Student: What are the two sequences?
The target, a DNA-binding protein from Paenibacillus or one domain of it, is MSTELDTYTEENQVNNSTYIDEMVKALEAYPPLLDVKHIMEILMVGENVAYQEMKSGKFPVMKVGKLMRVAKPFFAKYIIESSCGTE
The starting minibinder is SDKVDEFFKAVEEENFEKHFKIAEKAAKKRDAFEKFKKEVEREMEKRDLSAFSKMFAEAILAYLEEKLEAADEDDDD

Co-folded model of the target and the binder:
């Protein structure tokens, strides 16, 4: 990041807070319950991997009939915490 | 109502299992669910919830609605 020489900005304050806001907005277009297809799109993975993630217990999953659903805020929280690695 | 208050308390606590249990108790039938949903939506406007809390509440309501539809199809006889 070469712009720091240009202006001194506080760069270390932007942590999970900014990512949380961005993730919430990115998921705004999705329905309140995410299914496996949504997980595939968001994580950019195949169906088997998406199912493995939903069965992993890393975030709460609900079953509706034979389909698995995850509440959008729980998934957003999981993604942010996993992606940042710093919590 | 007491059930609605418990629902929003569970939303603020981010208690996944408590959310679903409270909502399932409140909405065992279609007409009870519709009443509960209207009350929750009304309280959401009054409580000025955060974006996460609104997403939780909406997700629970959507879940209950889908469960009621699935139960109506499965639970015959």
């Amino acid at each position: 990041m070469s712009t720091e020489l240009d202006t001194y900005t506080e760069e270390n304050q932007v942590n999970n807070s900014t990512y949380i806001d961005e993730m919430v907005k990115a998921l705004e277009a999705y329905p309140p319950l995410l299914d496996v297809k949504h997980i595939m799109e968001i994580l950019m993975v195949g169906e088997n991997v998406a199912y493995q993630e939903m069965k992993s217990g890393k975030f709460p999953v609900m079953k509706v009939g034979k389909l698995m659903r995850v509440a959008k805020p729980f998934f957003a929280k999981y993604i942010i915490e996993s992606s940042c690695g710093t919590e | 109502s007491d059930k609605v208050d418990e629902f929003f308390k569970a939303v603020e606590e981010e208690n996944f299992e408590k959310h679903f249990k409270i909502a399932e108790k409140a909405a065992k039938k279609r007409d009870a669910f519709e009443k509960f949903k209207k009350e929750v939506e009304r309280e959401m406007e009054k409580r000025d919830l955060s974006a996460f809390s609104k997403m939780f509440a909406e997700a629970i309501l959507a879940y209950l609605e889908e469960k009621l539809e699935a139960a109506d199809e499965d639970d015959d006889d």
Where do they meet?

Tutor: The binder's fourth helix lies across a largely hydrophobic target surface: Pro32 and Leu33 in a loop, Met62 and Val64 in a strand, and Pro73 and Phe74 in a helix. Its second helix adds contacts, and two binder glutamates pair with target Arg69 and Lys77. All structures and outcomes here are computed, not measured.

Student: The first round tries F16P and F20R in the second helix. Both phenylalanines rest on target Met62, and Phe16 also on Phe74. What happens?

Tutor: It is a predicted loss, so the starting design stays. No reliable binding mode emerges. Removing both rings at once may leave this helix poorly anchored.

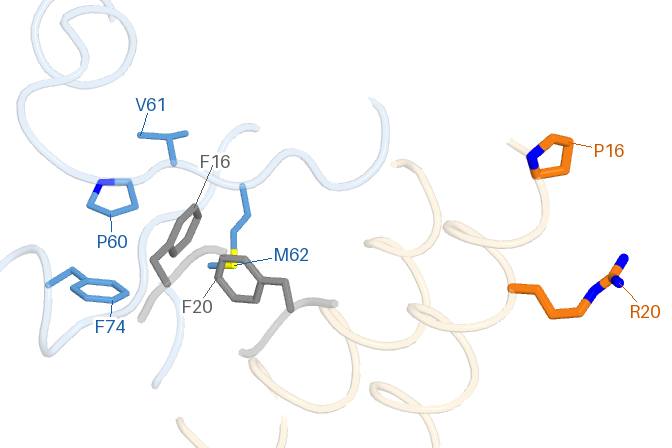
F16P and F20R are overlaid on the earlier pose near target Met62 and Phe74, with old side chains gray, new ones orange and target residues blue. In every panel, a dashed line is a polar contact in that particular model; a bond that most other predictions lack is treated as absent in the text.

Student: What about H19L and F56I? His19 has no lasting target contact, while Phe56 lies against target Pro73 and Phe74.

Tutor: The pair is superior by the score and becomes the current lead. Ile56 keeps both partners and Leu19 grazes target Phe74, though binder Glu58 leaves target Pro32. Aliphatic side chains may fit well around Phe74.

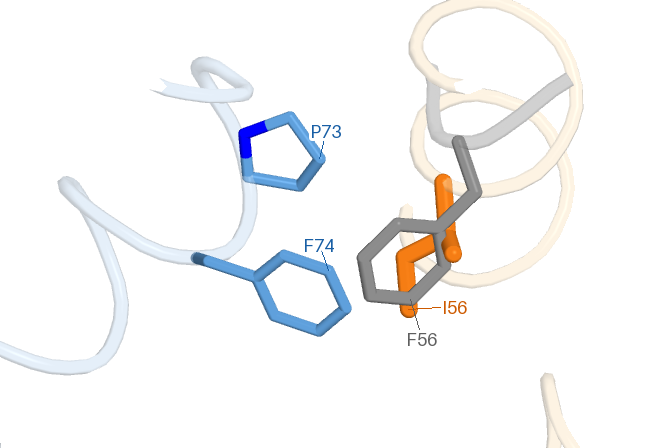
F56I is shown with target Pro73 and Phe74.

Student: Next come I60Y and Y63F, in the fourth helix. Ile60 makes no consistent contact; Tyr63 covers target Leu33, Met62 and Val64.

Tutor: The score is essentially level, and neither is kept. Tyr60 reaches target Met62 and Phe74, and Phe63 retains its predecessor's partners. Both mutations could be neutral, or they could cancel.

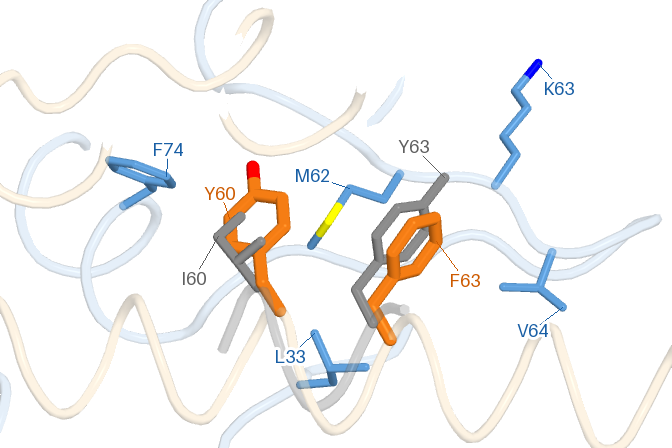
Y63F and I60Y appear with target Leu33, Met62, Val64 and Phe74.

Student: And F16P with A70Y? Phe16 now touches target Pro60 and Phe74, and Ala70, along the fourth helix, only brushes target Val64.

Tutor: This is predicted to stabilize the complex, and both carry forward. Pro16 keeps the same partners, while Tyr70 spreads over target Val64 and Gly65. Glycine, lacking a side chain, plausibly leaves room for a ring. Proline is evidently tolerated at 16 in this setting.

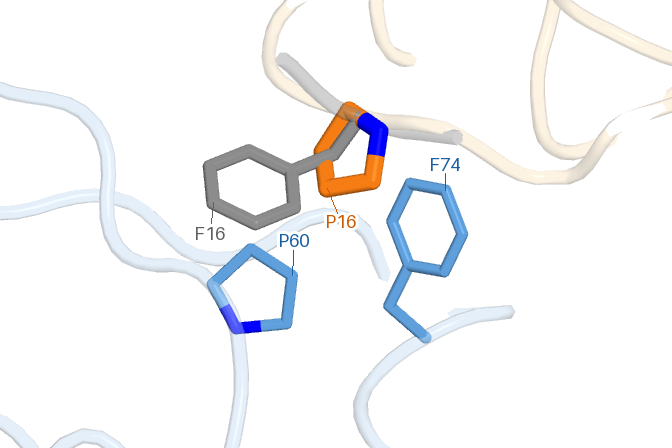
F16P is shown beside target Pro60 and Phe74.

Student: How about A62E and E66Y? Ala62 sits on target Leu33; Glu66 touches target Val64 and forms a salt bridge with Arg69.

Tutor: They are inferior by the score and are dropped. Glu62 meets target Pro32 and Leu33. Tyr66 contacts target Val64, Leu67 and Arg69, hydrogen-bonding to the last. The likely costs are a lost charge pair and a carboxylate on a nonpolar patch.

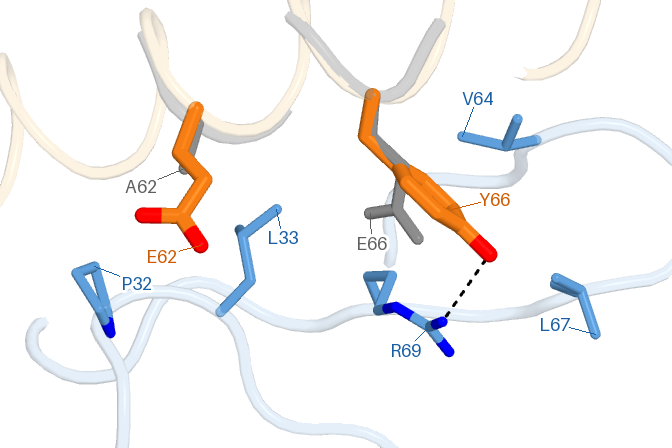
E66Y and A62E appear with target Pro32, Leu33, Val64, Leu67 and Arg69.

Student: Then E58Q and E66H? Glu58 is back against target Pro32, and Glu66 has its bridge to target Arg69.

Tutor: A predicted loss leaves the current lead in place. Gln58 hardly reaches target Pro32, and His66 lies against target Val64 and Arg69 without the bridge. Again, the missing charge may matter.

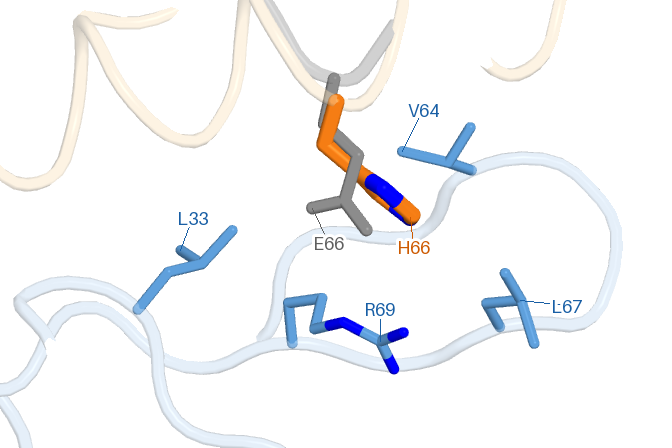
E66H is shown with target Val64 and Arg69.

Student: What of F52Y and M55W, early in the fourth helix? Phe52 touches target Pro73 and Lys77, and Met55 touches target Val24, Lys72 and Pro73.

Tutor: The prediction is a tie, so neither is adopted. Tyr52 adds a hydrogen bond to the backbone of target Pro73, and binder Ala59 and Ala62 gain contacts, but Trp55 lets go of target Lys72. These changes may offset one another.

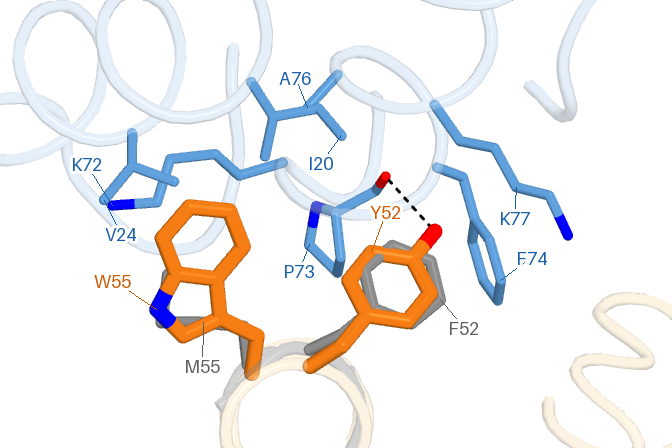
M55W and F52Y appear with target Val24, Lys72, Pro73 and Lys77.

Student: And P16F with I60F? Pro16 rests on target Pro60 and Phe74, while Ile60 just skims target Met62.

Tutor: The pair is predicted to destabilize the complex and is discarded. Phe16 keeps proline's partners and Phe60 reaches target Met62 and Phe74, but binder Leu19 loses Phe74. Perhaps the rings crowd it out.

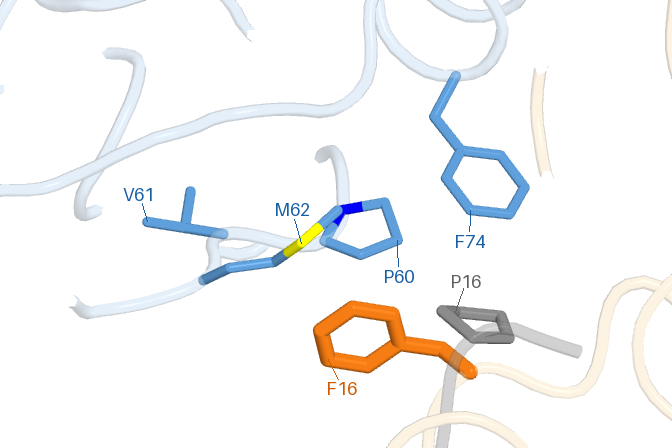
P16F is shown with target Pro60, Met62 and Phe74.

Student: What about P16W and Y70S? Pro16 has those same contacts, and Tyr70 covers target Val64 and Gly65.

Tutor: By the score this is inferior, so nothing changes. Trp16 holds target Pro60 and Phe74, yet binder Leu19 again loses its contact, and Ser70 scarcely reaches target Val64. Crowding at 16 and lost coverage at 70 could both contribute.

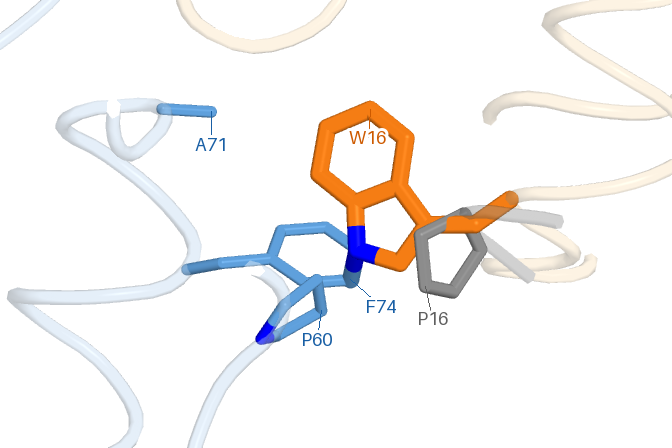
P16W appears with target Pro60 and Phe74.

Student: Now F52D and E66D. Phe52 lies on target Pro73 and Lys77; Glu66 touches target Val64 and bridges to Arg69.

Tutor: The predicted loss is large, no trustworthy pose remains, and both are rejected. Asp52 puts a charge where a ring covered proline, and Asp66, though still acidic, may be too short. Their effects cannot be separated.

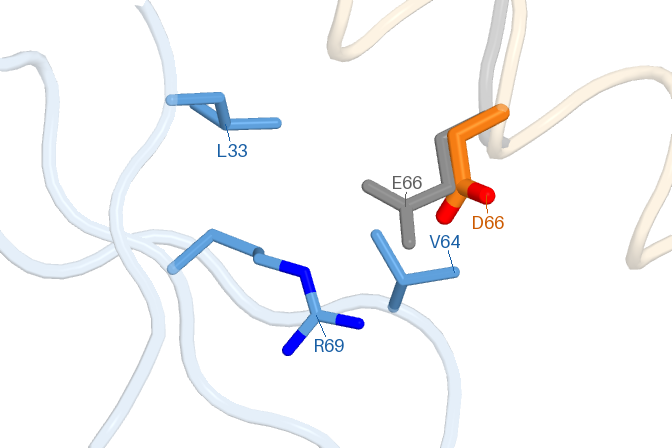
E66D is overlaid on the earlier pose near target Val64 and Arg69.

Student: How do I60Y and D72E fare? Ile60 is marginally in contact with target Met62, and binder Asp72 has no stable partner.

Tutor: They give a predicted gain and join the current lead. Tyr60 lies across target Met62 and Phe74, and binder Glu14 now touches Phe74 too. Glu72 stays clear of the target, so the ring is the likelier cause, though it is not tested alone.

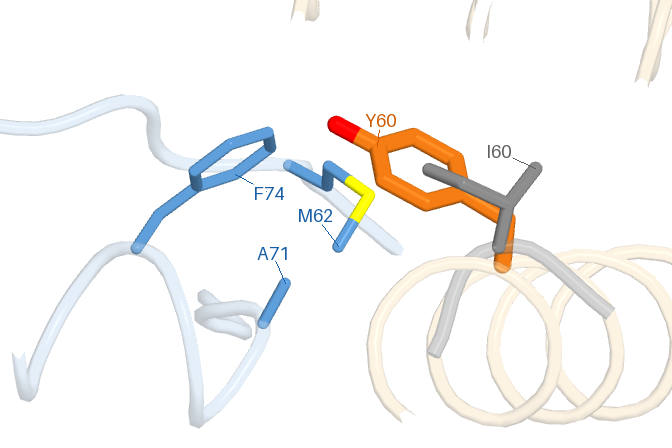
I60Y is shown with target Met62 and Phe74.

Student: Next are Y63L and E66Y. Tyr63 covers target Leu33, Met62 and Val64 and here hydrogen-bonds to the backbone of target Lys63. Glu66 touches target Val64 and pairs with Arg69.

Tutor: This is predicted to destabilize the complex severely and is set aside. Leu63 keeps only target Leu33 and Met62, Tyr66 trades target Arg69 for Leu33, and binder Met55 slips off target Pro32. Losing both polar links along with ring packing probably explains it.

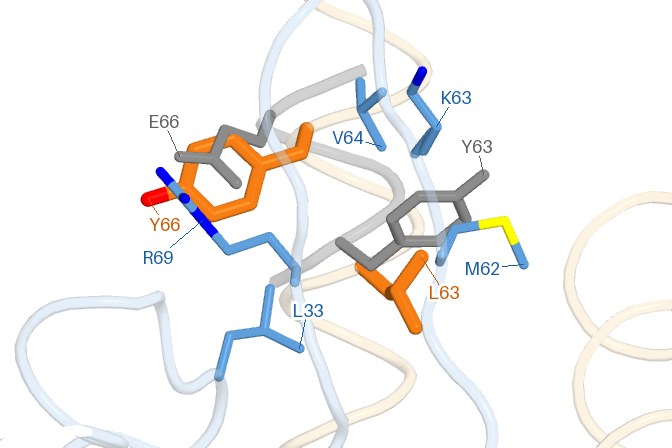
Y63L and E66Y appear with target Leu33, Met62, Lys63, Val64 and Arg69.

Student: And P16Y with Y70N? Pro16 currently touches target Pro60, and Tyr70 target Val64 and Gly65.

Tutor: The variant is far inferior by the score and goes no further. Tyr16 adds target Phe74, but binder Leu19 loses it; Asn70 keeps only target Val64; and binder Met55 and Glu58 leave target Pro32. Every ring put back at 16 coincides with Leu19 losing contact, which suggests crowding.

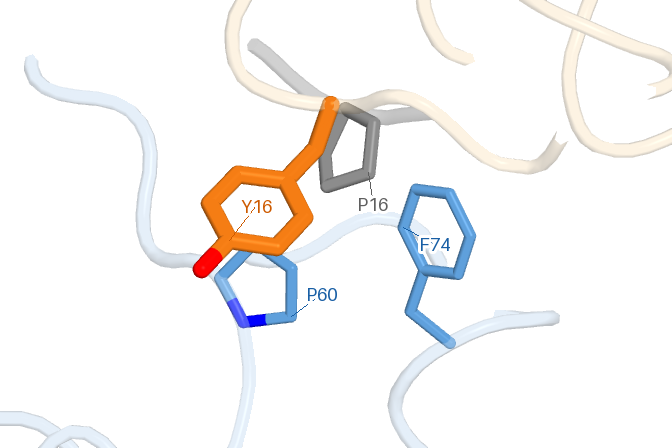
P16Y is shown with target Pro60 and Phe74.

Student: What about E14Q and F20R? Glu14, in a loop, rests on target Phe74, and Phe20 no longer holds a regular contact.

Tutor: Together they are predicted to stabilize the complex, making a new current lead. Gln14 stays on target Phe74 and hydrogen-bonds to Lys77, while Arg20 brushes target Met62. A neutral amide may sit more comfortably beside a ring. Unlike in the first round, Phe20 has little packing to lose.

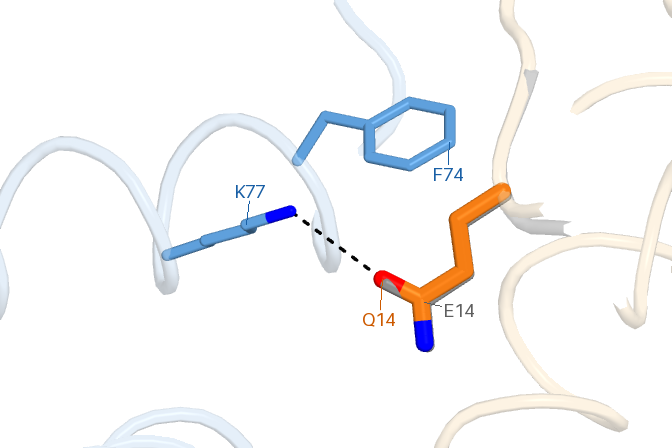
E14Q appears with target Phe74 and Lys77.

Student: Then Q14V and A59R? Gln14 has those two contacts, and Ala59 nestles against target Pro32 and Ala71.

Tutor: A large predicted loss rules the pair out, and the binder cannot be placed with confidence. Arginine is probably too bulky for alanine's snug spot, and valine's side chain cannot hydrogen-bond to target Lys77.

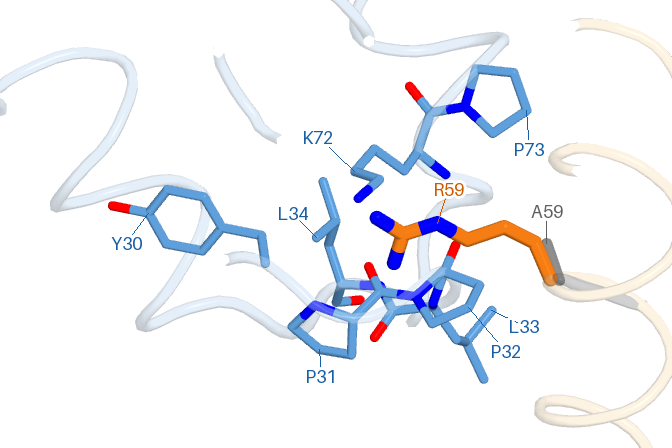
A59R is overlaid on the earlier pose near target Pro32, Leu33 and Pro73.

Student: How about Q14K and Y63W? Gln14 engages target Phe74 and Lys77, and Tyr63 covers target Leu33, Met62 and Val64.

Tutor: The score barely moves, and the current lead stands. Lys14 keeps target Phe74 without the bond to Lys77. Trp63 gives up target Val64 but hydrogen-bonds to the backbone of target Lys63. The trades may balance.

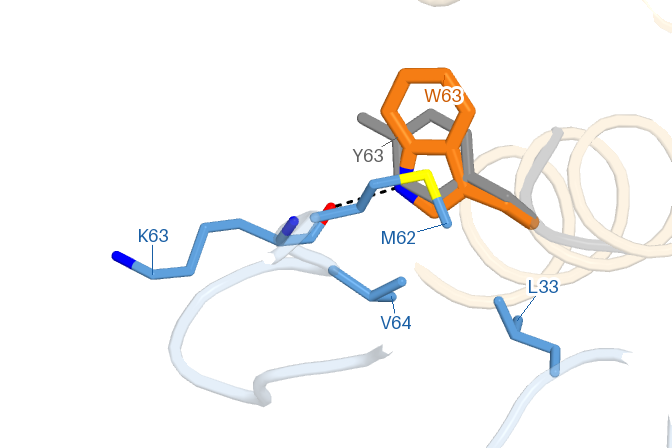
Y63W is shown with target Leu33, Met62, Lys63 and Val64.

Student: And P16W with M55F? Pro16 touches target Pro60 and Phe74; Met55 lies among target Pro32, Lys72 and Pro73.

Tutor: They are predicted to destabilize the complex greatly and are not kept. No dependable pose is found, so contacts cannot explain it. Bulk at 16 is again suspect, whereas a ring at 55 was tolerated earlier.

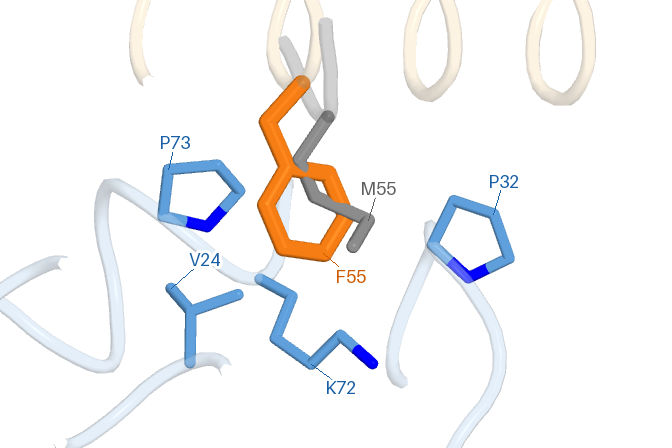
M55F is overlaid on the earlier pose near target Val24, Pro32, Lys72 and Pro73.

Student: Which design is best overall?

Tutor: The one carrying E14Q, F16P, H19L, F20R, F56I, I60Y, A70Y and D72E. It is far superior to the start by the score, with a confidently predicted interface.
Its sequence is SDKVDEFFKAVEEQNPEKLRKIAEKAAKKRDAFEKFKKEVEREMEKRDLSAFSKMIAEAYLAYLEEKLEYAEEDDDD

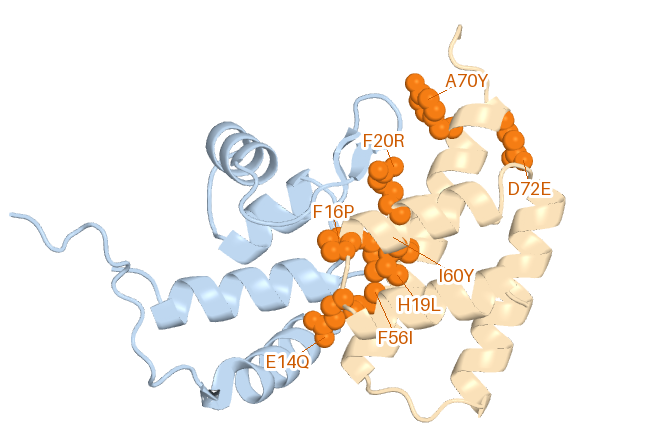
The whole final complex shows the target in pale blue, the binder in pale orange and the mutated side chains as orange spheres.

Student: So what does this target want from a binder?

Tutor: The predictions favor a helix laying hydrophobic side chains across the site: Phe52, Met55 and Ile56 around target Pro73, Tyr60 on target Met62 and Phe74, an aromatic at 63 over target Leu33 and Met62, and Tyr70 on target Val64 and Gly65. They favor small residues at binder 59 and 62 and glutamate at 66 for target Arg69. Around target Phe74, they prefer compact Pro16, Leu19 and a long polar residue at 14.

They argue against rings at binder 16, short polar residues at 70, charges at 52, 59 or 62, leucine at 63, and replacing Glu66. Since every mutation comes paired, each single-position preference remains an inference.